Scientist: The target is a PadR-family transcriptional regulator from Acidobacteriota, possibly just one domain of it: MEPLSEAVLFILLSLAEQPRHGYSILKDVEEMSAGRVLLSTGTLYGALRRLLEDRWIERVKQQDTTRGKVAYRLTGSGLTRVQHEMERMKHITRLARVRVAAKEA

The starting nanobody, numbered sequentially along its chain, is: EVQLQASGGGLVQPGGSLRLSCAASGITVSSAFMSWYRQAPGKQREVVATIADDGVVMYQDSVEGRFTISRDMAKNTVYLQMNSLKPEDTAVYFCNAEILGGDPVQYWGQGTQVTVSS

A model of the two together, with the target as the first chain:
Amino acid sequence: MEPLSEAVLFILLSLAEQPRHGYSILKDVEEMSAGRVLLSTGTLYGALRRLLEDRWIERVKQQDTTRGKVAYRLTGSGLTRVQHEMERMKHITRLARVRVAAKEA
Amino acid sequence: EVQLQASGGGLVQPGGSLRLSCAASGITVSSAFMSWYRQAPGKQREVVATIADDGVVMYQDSVEGRFTISRDMAKNTVYLQMNSLKPEDTAVYFCNAEILGGDPVQYWGQGTQVTVSS
Repeated sequence: MEPLSEAVLFILLSLAEQPRHGYSILKDVEEMSAGRVLLSTGTLYGALRRLLEDRWIERVKQQDTTRGKVAYRLTGSGLTRVQHEMERMKHITRLARVRVAAKEA
Repeated sequence: EVQLQASGGGLVQPGGSLRLSCAASGITVSSAFMSWYRQAPGKQREVVATIADDGVVMYQDSVEGRFTISRDMAKNTVYLQMNSLKPEDTAVYFCNAEILGGDPVQYWGQGTQVTVSS
């Protein structure tokens, strides 16, 4: 299973907290990444479209859906995919601690 | 060659309305992600509204409920209807087109000035 891109990971994490519309996701990703991940709205929407196709996220009905506004939420399979990525990162972090400590010794 | 021509700016009183137009050539507006950005003096350029190729829209929180992005396929033009204008909406507004692919490409139009003052 290929690792998630940093942008995709942050998008999924943003939606794990709560359902959000596109602008809210964009701002939350910028904040979580400390400014390292700055998405254009086109790049964000392209990523959301792919995540919908993979069924890791889904559109949600909103009471204020006038003007074509769409909100998204993480699915159960999306949550599972994030959890797999977390385990991969835990493993990498463990290895990095060992290898970095050996270099400094 | 892609060209985006923004127009419709001007001076209005608070509470007034303006409609910005972005006429596109070299690209079909329904095959790109079309956005309006704005830049106030001394501030960074920020996205205001986007209409995706499939018609889904996104708005900045500060303009939600007041601005509407739309497009006219026959005229190959994107619009920003700005209602209930406030002094903080004063900025140069720019039209942007983004074509997604392996390496996304963006095109920018010339800005049009919007000034909201009493």

Where do they meet?

Colleague: Mainly at the target helix bearing Thr41, Gly42, Tyr45 and Arg49, with Gly22, Tyr23 and the Asp64–Val70 loop alongside. The nanobody leans heavily on CDR2, helped by CDR1, CDR3 and the framework. All structures and binding effects here are predictions, not experimental observations.

Scientist: What does p.Met58Glu do in the nanobody's CDR2?

Colleague: It is predicted to bind worse. Methionine lies against target Gly22 and Tyr45, whereas glutamate leaves the complex without a reliable pose. A charge probably suits that nonpolar contact poorly.

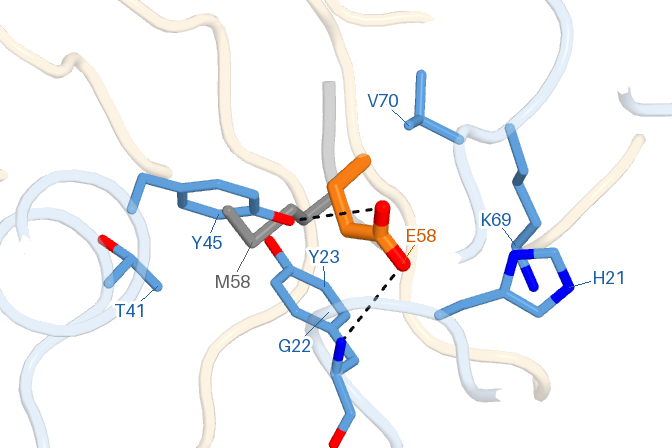
The p.Met58Glu site near target Gly22 and Tyr45, with the old side chain gray, the new one orange and target residues blue. Each close-up shows one of several predicted models, with close polar atoms joined by dashes; the text counts only contacts that most of the models share.

Scientist: And p.Phe33Gln, in CDR1?

Colleague: That is computed to be unfavorable. Phenylalanine covers target Gly42 and Tyr45; with glutamine, docking becomes uncertain. Glycine leaves the helix surface exposed, which may favor a flat, nonpolar partner.

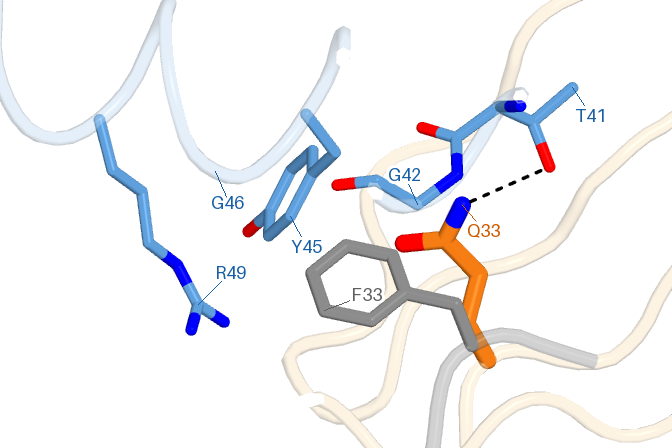
The p.Phe33Gln substitution beside target Gly42 and Tyr45.

Scientist: What about p.Phe33Tyr?

Colleague: It is a poorer predicted binder, also with no dependable placement. The ring survives, so perhaps this spot tolerates neither an amide nor an added hydroxyl.

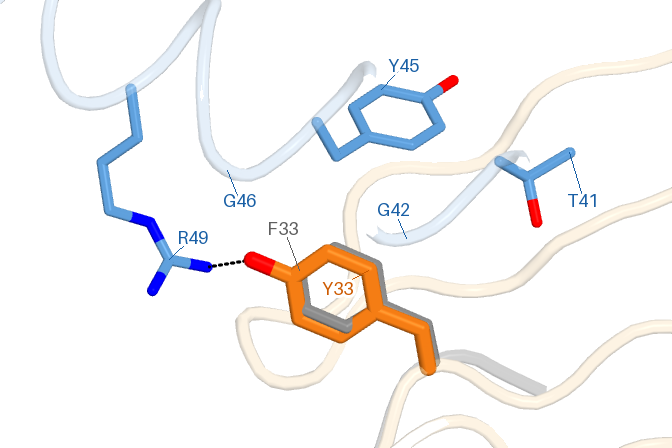
The p.Phe33Tyr substitution beside target Gly42 and Tyr45.

Scientist: How does the neighboring p.Met34Pro fare?

Colleague: It is superior by the score and becomes the incumbent, the design to beat. Neither residue steadily touches the target, though binder Val57 gains contact with target Lys69. Proline might restrain CDR1, but the contacts don't establish a cause.

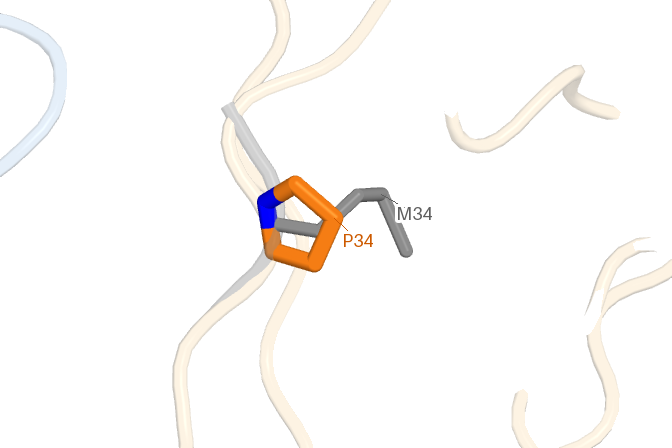
The p.Met34Pro substitution, with no target residue near enough to draw.

Scientist: Back in CDR2, what comes of p.Val56Leu?

Colleague: The variant is predicted to bind worse than the incumbent. Valine touches both target Tyr45 and Val70; leucine keeps only Tyr45, and binder Val57 loses target Lys69. The shorter side chain seems to fit better between helix and loop.

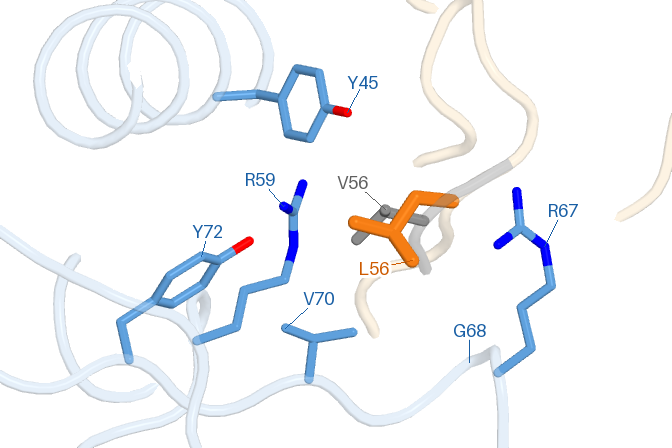
The p.Val56Leu substitution with target Tyr45 and Val70.

Scientist: And p.Thr50Ile, also in CDR2?

Colleague: That is far inferior by the score. Threonine nestles against target Thr41 and hydrogen-bonds to it. Isoleucine is larger and lacks the hydroxyl, which may be why no trustworthy pose emerges.

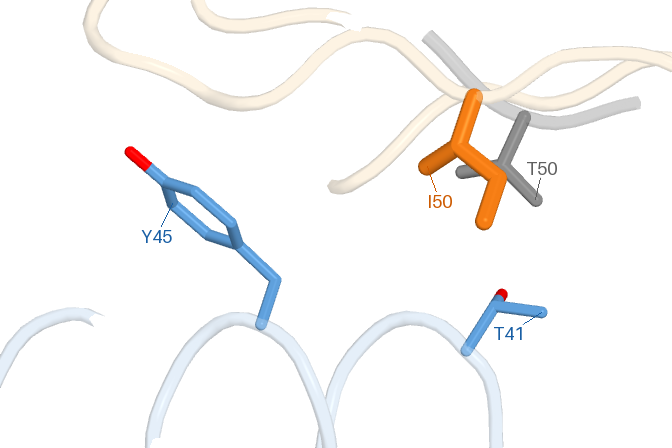
The p.Thr50Ile substitution near target Thr41 and Tyr45.

Scientist: What happens with p.Ala52Phe, further along CDR2?

Colleague: This is a better predicted binder and takes over as incumbent. Alanine reaches only target Tyr45, while phenylalanine spans Thr41 and Tyr45, plausibly filling spare space. Binder Asp54 engages Tyr45 more fully, and Met58 trades target Tyr23 for Leu44. Binder Phe33 loses Tyr45, and Ser35 its hydrogen bond to Thr41.

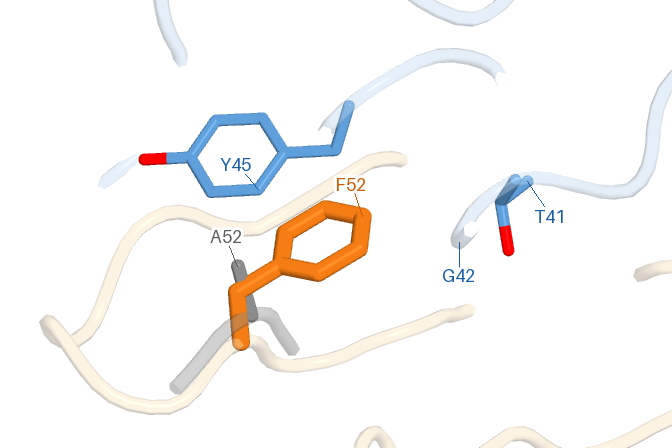
The p.Ala52Phe substitution with target Thr41, Gly42 and Tyr45.

Scientist: How about p.Phe52Val + p.Asp53Val?

Colleague: The pair is computed to be strongly unfavorable. Val52 keeps target Tyr45 but misses Thr41, and Val53 gives up aspartate's salt bridge to target Arg49. Binder Asp54 also lets go of Tyr45. Either substitution could be responsible.

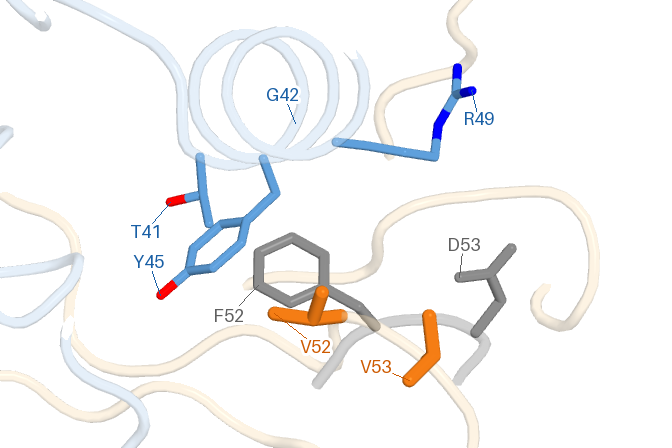
The p.Phe52Val + p.Asp53Val pair near target Thr41, Tyr45 and Arg49.

Scientist: What does p.Thr50Asn give?

Colleague: A much poorer predicted binder. Asparagine keeps a hydrogen bond to target Thr41 and adds bonding to Tyr23. However, binder Met58, Tyr59 and Asp61 lose contact with target Thr41, Thr66 and Tyr23, respectively. The larger amide may gain its bonds by displacing its neighbors.

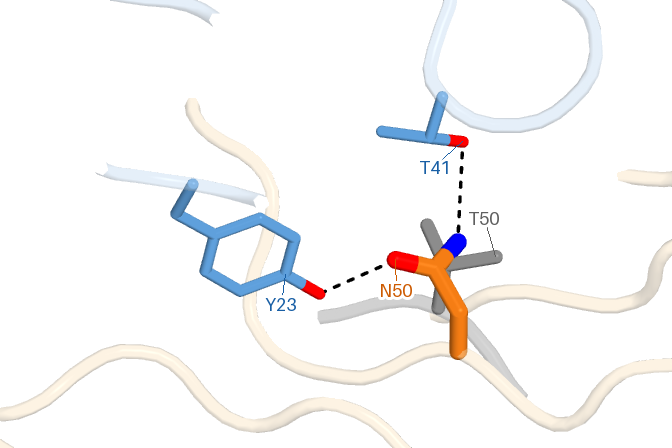
The p.Thr50Asn substitution with target Tyr23 and Thr41.

Scientist: And p.Phe52Asn?

Colleague: It is predicted to bind far worse. Asparagine touches target Tyr45 but not Thr41, and binder Asp54 loses Tyr45. Binder Phe33 and Ser35 recover their earlier contacts, apparently too little to replace the ring.

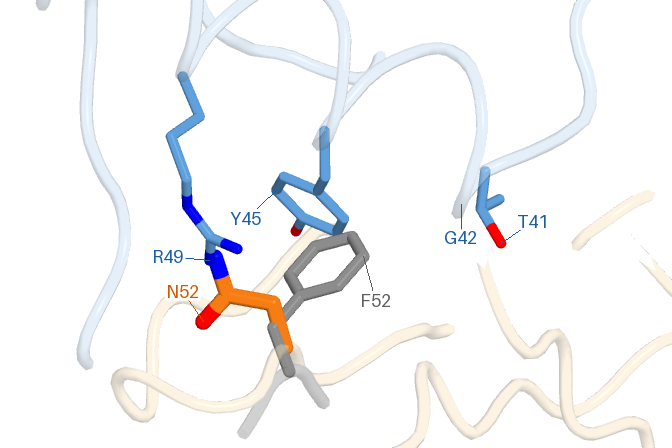
The p.Phe52Asn substitution beside target Thr41 and Tyr45.

Scientist: What of p.Phe52Glu?

Colleague: By the score it is greatly inferior. No credible pose remains, possibly because a carboxylate is costly to bury where phenylalanine meets target Thr41 and Tyr45.

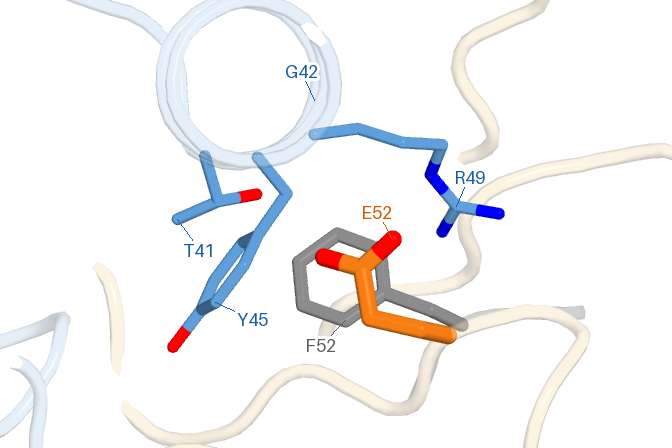
The p.Phe52Glu substitution near target Thr41, Tyr45 and Arg49.

Scientist: How does p.Phe52Tyr + p.Pro104Tyr, the latter in CDR3, compare?

Colleague: The combination is computed to be unfavorable. Tyr52 keeps phenylalanine's contacts and hydrogen-bonds to the backbone of target Thr41. Tyr104 rests against target Thr43, which proline only grazes. Yet binder Met58 exchanges target Tyr45 for Tyr23. That shift may outweigh the gains, but neither tyrosine can be singled out.

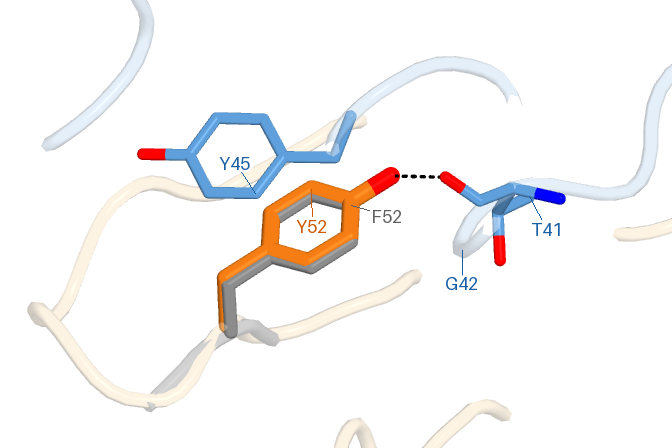
The p.Phe52Tyr substitution with target Thr41, Gly42 and Tyr45.

Scientist: What about p.Val57Gln in CDR2?

Colleague: It is a poorer predicted binder. Valine lies along target Gly68 and Lys69, with a main-chain hydrogen bond to Gly68. Glutamine touches only target Arg67; binder Tyr59 and Glu64 also lose target Thr66, and Met58 loses Tyr45. Valine's preference for an extended backbone may help align this edge.

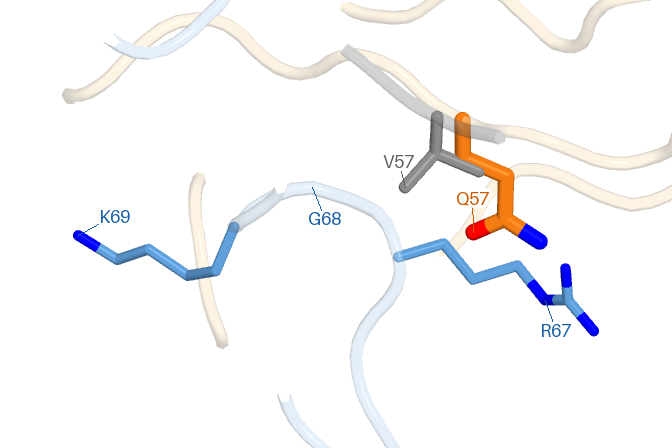
The p.Val57Gln substitution with target Arg67, Gly68 and Lys69.

Scientist: And p.Phe52Asn + p.Glu98Leu, which reaches into CDR3?

Colleague: That variant is predicted to bind much worse, and its placement is unresolved. Leucine cannot make glutamate's hydrogen bonds to target Ser40 and the Gly42 backbone. But p.Phe52Asn is very costly alone, so leucine's share is unclear.

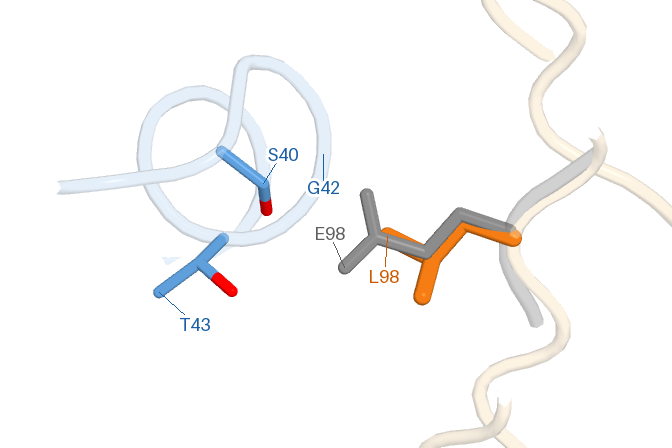
The p.Glu98Leu substitution, with the variant overlaid on the earlier design's pose, near target Ser40, Gly42 and Thr43.

Scientist: What is the result for p.Met58Tyr?

Colleague: It is computed to be highly unfavorable. Methionine now touches target Gly22, Thr41, Leu44 and Tyr45. Tyrosine hydrogen-bonds to target Tyr72 but abandons Thr41 and Leu44. Binder Asp54 loses its salt bridge to target Arg49, and Tyr59 loses Thr66. A rigid ring probably cannot follow this surface as methionine does.

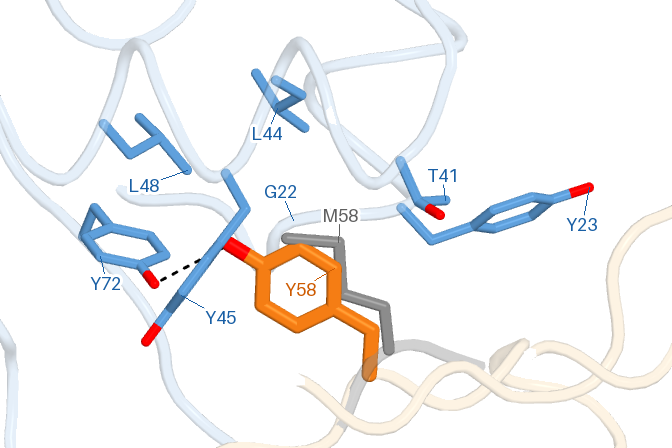
The p.Met58Tyr substitution among target Gly22, Thr41, Leu44, Tyr45 and Tyr72.

Scientist: How does p.Thr50Ser + p.Tyr59Leu do in CDR2?

Colleague: It is predicted to bind better and becomes the incumbent. Serine preserves the hydrogen bond to target Thr41, and leucine the contact with Thr66. Binder Phe33 and Asp53 gain interactions with target Tyr45, although binder Asp54 loses its bridge to Arg49 and binder Glu64 nears the like-charged target Asp64. Smaller side chains may let the interface settle, but the credit can't be divided.

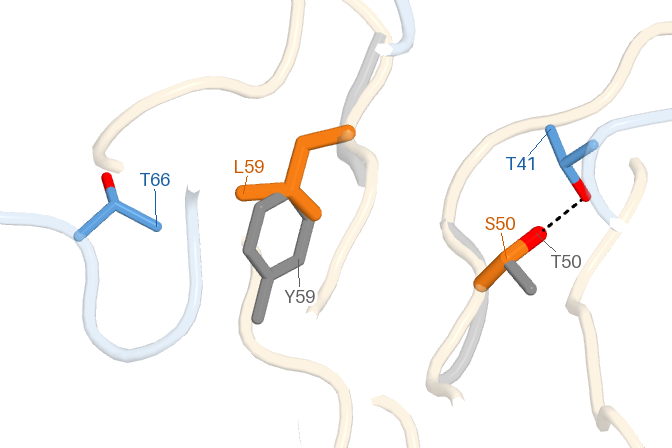
The p.Thr50Ser + p.Tyr59Leu pair with target Thr41 and Thr66.

Scientist: And p.Ser50Tyr?

Colleague: This is a far poorer predicted binder, with no convincing pose. Tyrosine has a hydroxyl too, but its ring is probably too bulky for serine's place against target Thr41.

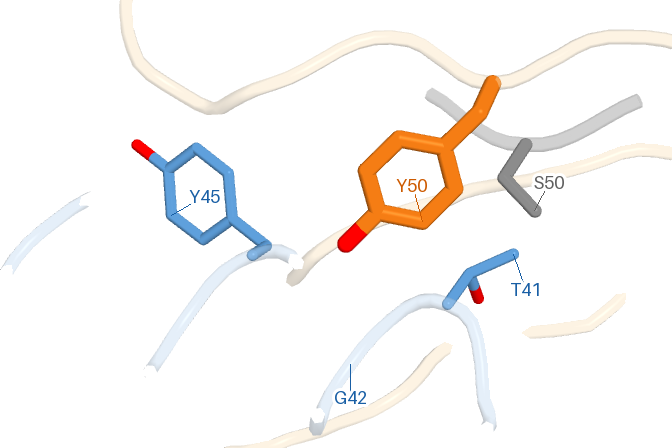
The p.Ser50Tyr substitution near target Thr41, Gly42 and Tyr45.

Scientist: What does p.Phe52Trp do?

Colleague: It is inferior by the score. Tryptophan keeps target Tyr45 and reaches Leu44 and Leu48, but leaves Thr41. Binder Ser50 loses its hydrogen bond to Thr41, Val56 loses Tyr45, and Met58 moves from Leu44 toward target Tyr23 and Leu26. The larger ring seems to crowd its neighbors.

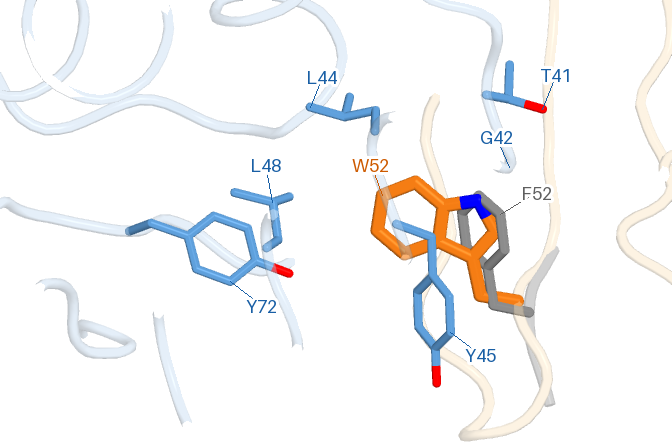
The p.Phe52Trp substitution among target Thr41, Leu44, Tyr45 and Leu48.

Scientist: And p.Asp53Glu?

Colleague: It is computed to be about neutral, so the incumbent stays. Glutamate keeps the salt bridge to target Arg49 and leans on Tyr45 instead of hydrogen-bonding to it. Charge may matter more than length here.

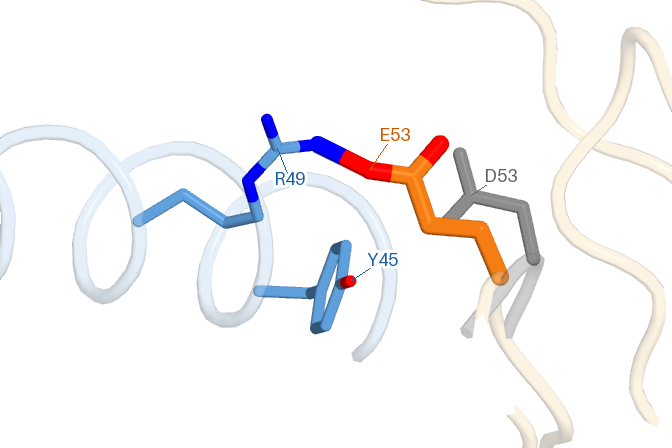
The p.Asp53Glu substitution with target Tyr45 and Arg49.

Scientist: Which design comes out best across the rounds?

Colleague: The one carrying p.Met34Pro + p.Thr50Ser + p.Ala52Phe + p.Tyr59Leu. It is a far better predicted binder than the start, with a confidently modelled interface: EVQLQASGGGLVQPGGSLRLSCAASGITVSSAFPSWYRQAPGKQREVVASIFDDGVVMLQDSVEGRFTISRDMAKNTVYLQMNSLKPEDTAVYFCNAEILGGDPVQYWGQGTQVTVSS

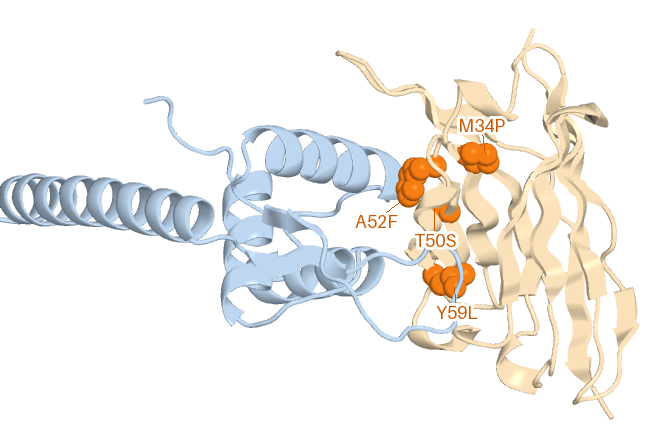
The whole final complex, with the target pale blue, the binder pale orange and side chains that differ from the start as orange spheres.

Scientist: So what does this target want from a binder?

Colleague: The predictions favor close nonpolar cover around target Thr41, Gly42 and Tyr45: phenylalanine at binder positions 33 and 52, valine at 56 and flexible methionine at 58. Position 50 suits a small hydroxyl side chain that bonds to Thr41, and 53 an acid facing target Arg49. Binder Val57 holds the target loop at Gly68, while Glu98 bonds to target Ser40 and Gly42, though its contribution is never isolated. Pro34 is favored without steady contact, and Leu59 is supported only together with Ser50.

The predictions argue against polar replacements at binder positions 33, 52, 57 and 58, anything larger than threonine at 50, and extra bulk at 52, 56 or 58. A new hydrogen bond seldom seems to pay when it disturbs the surrounding fit.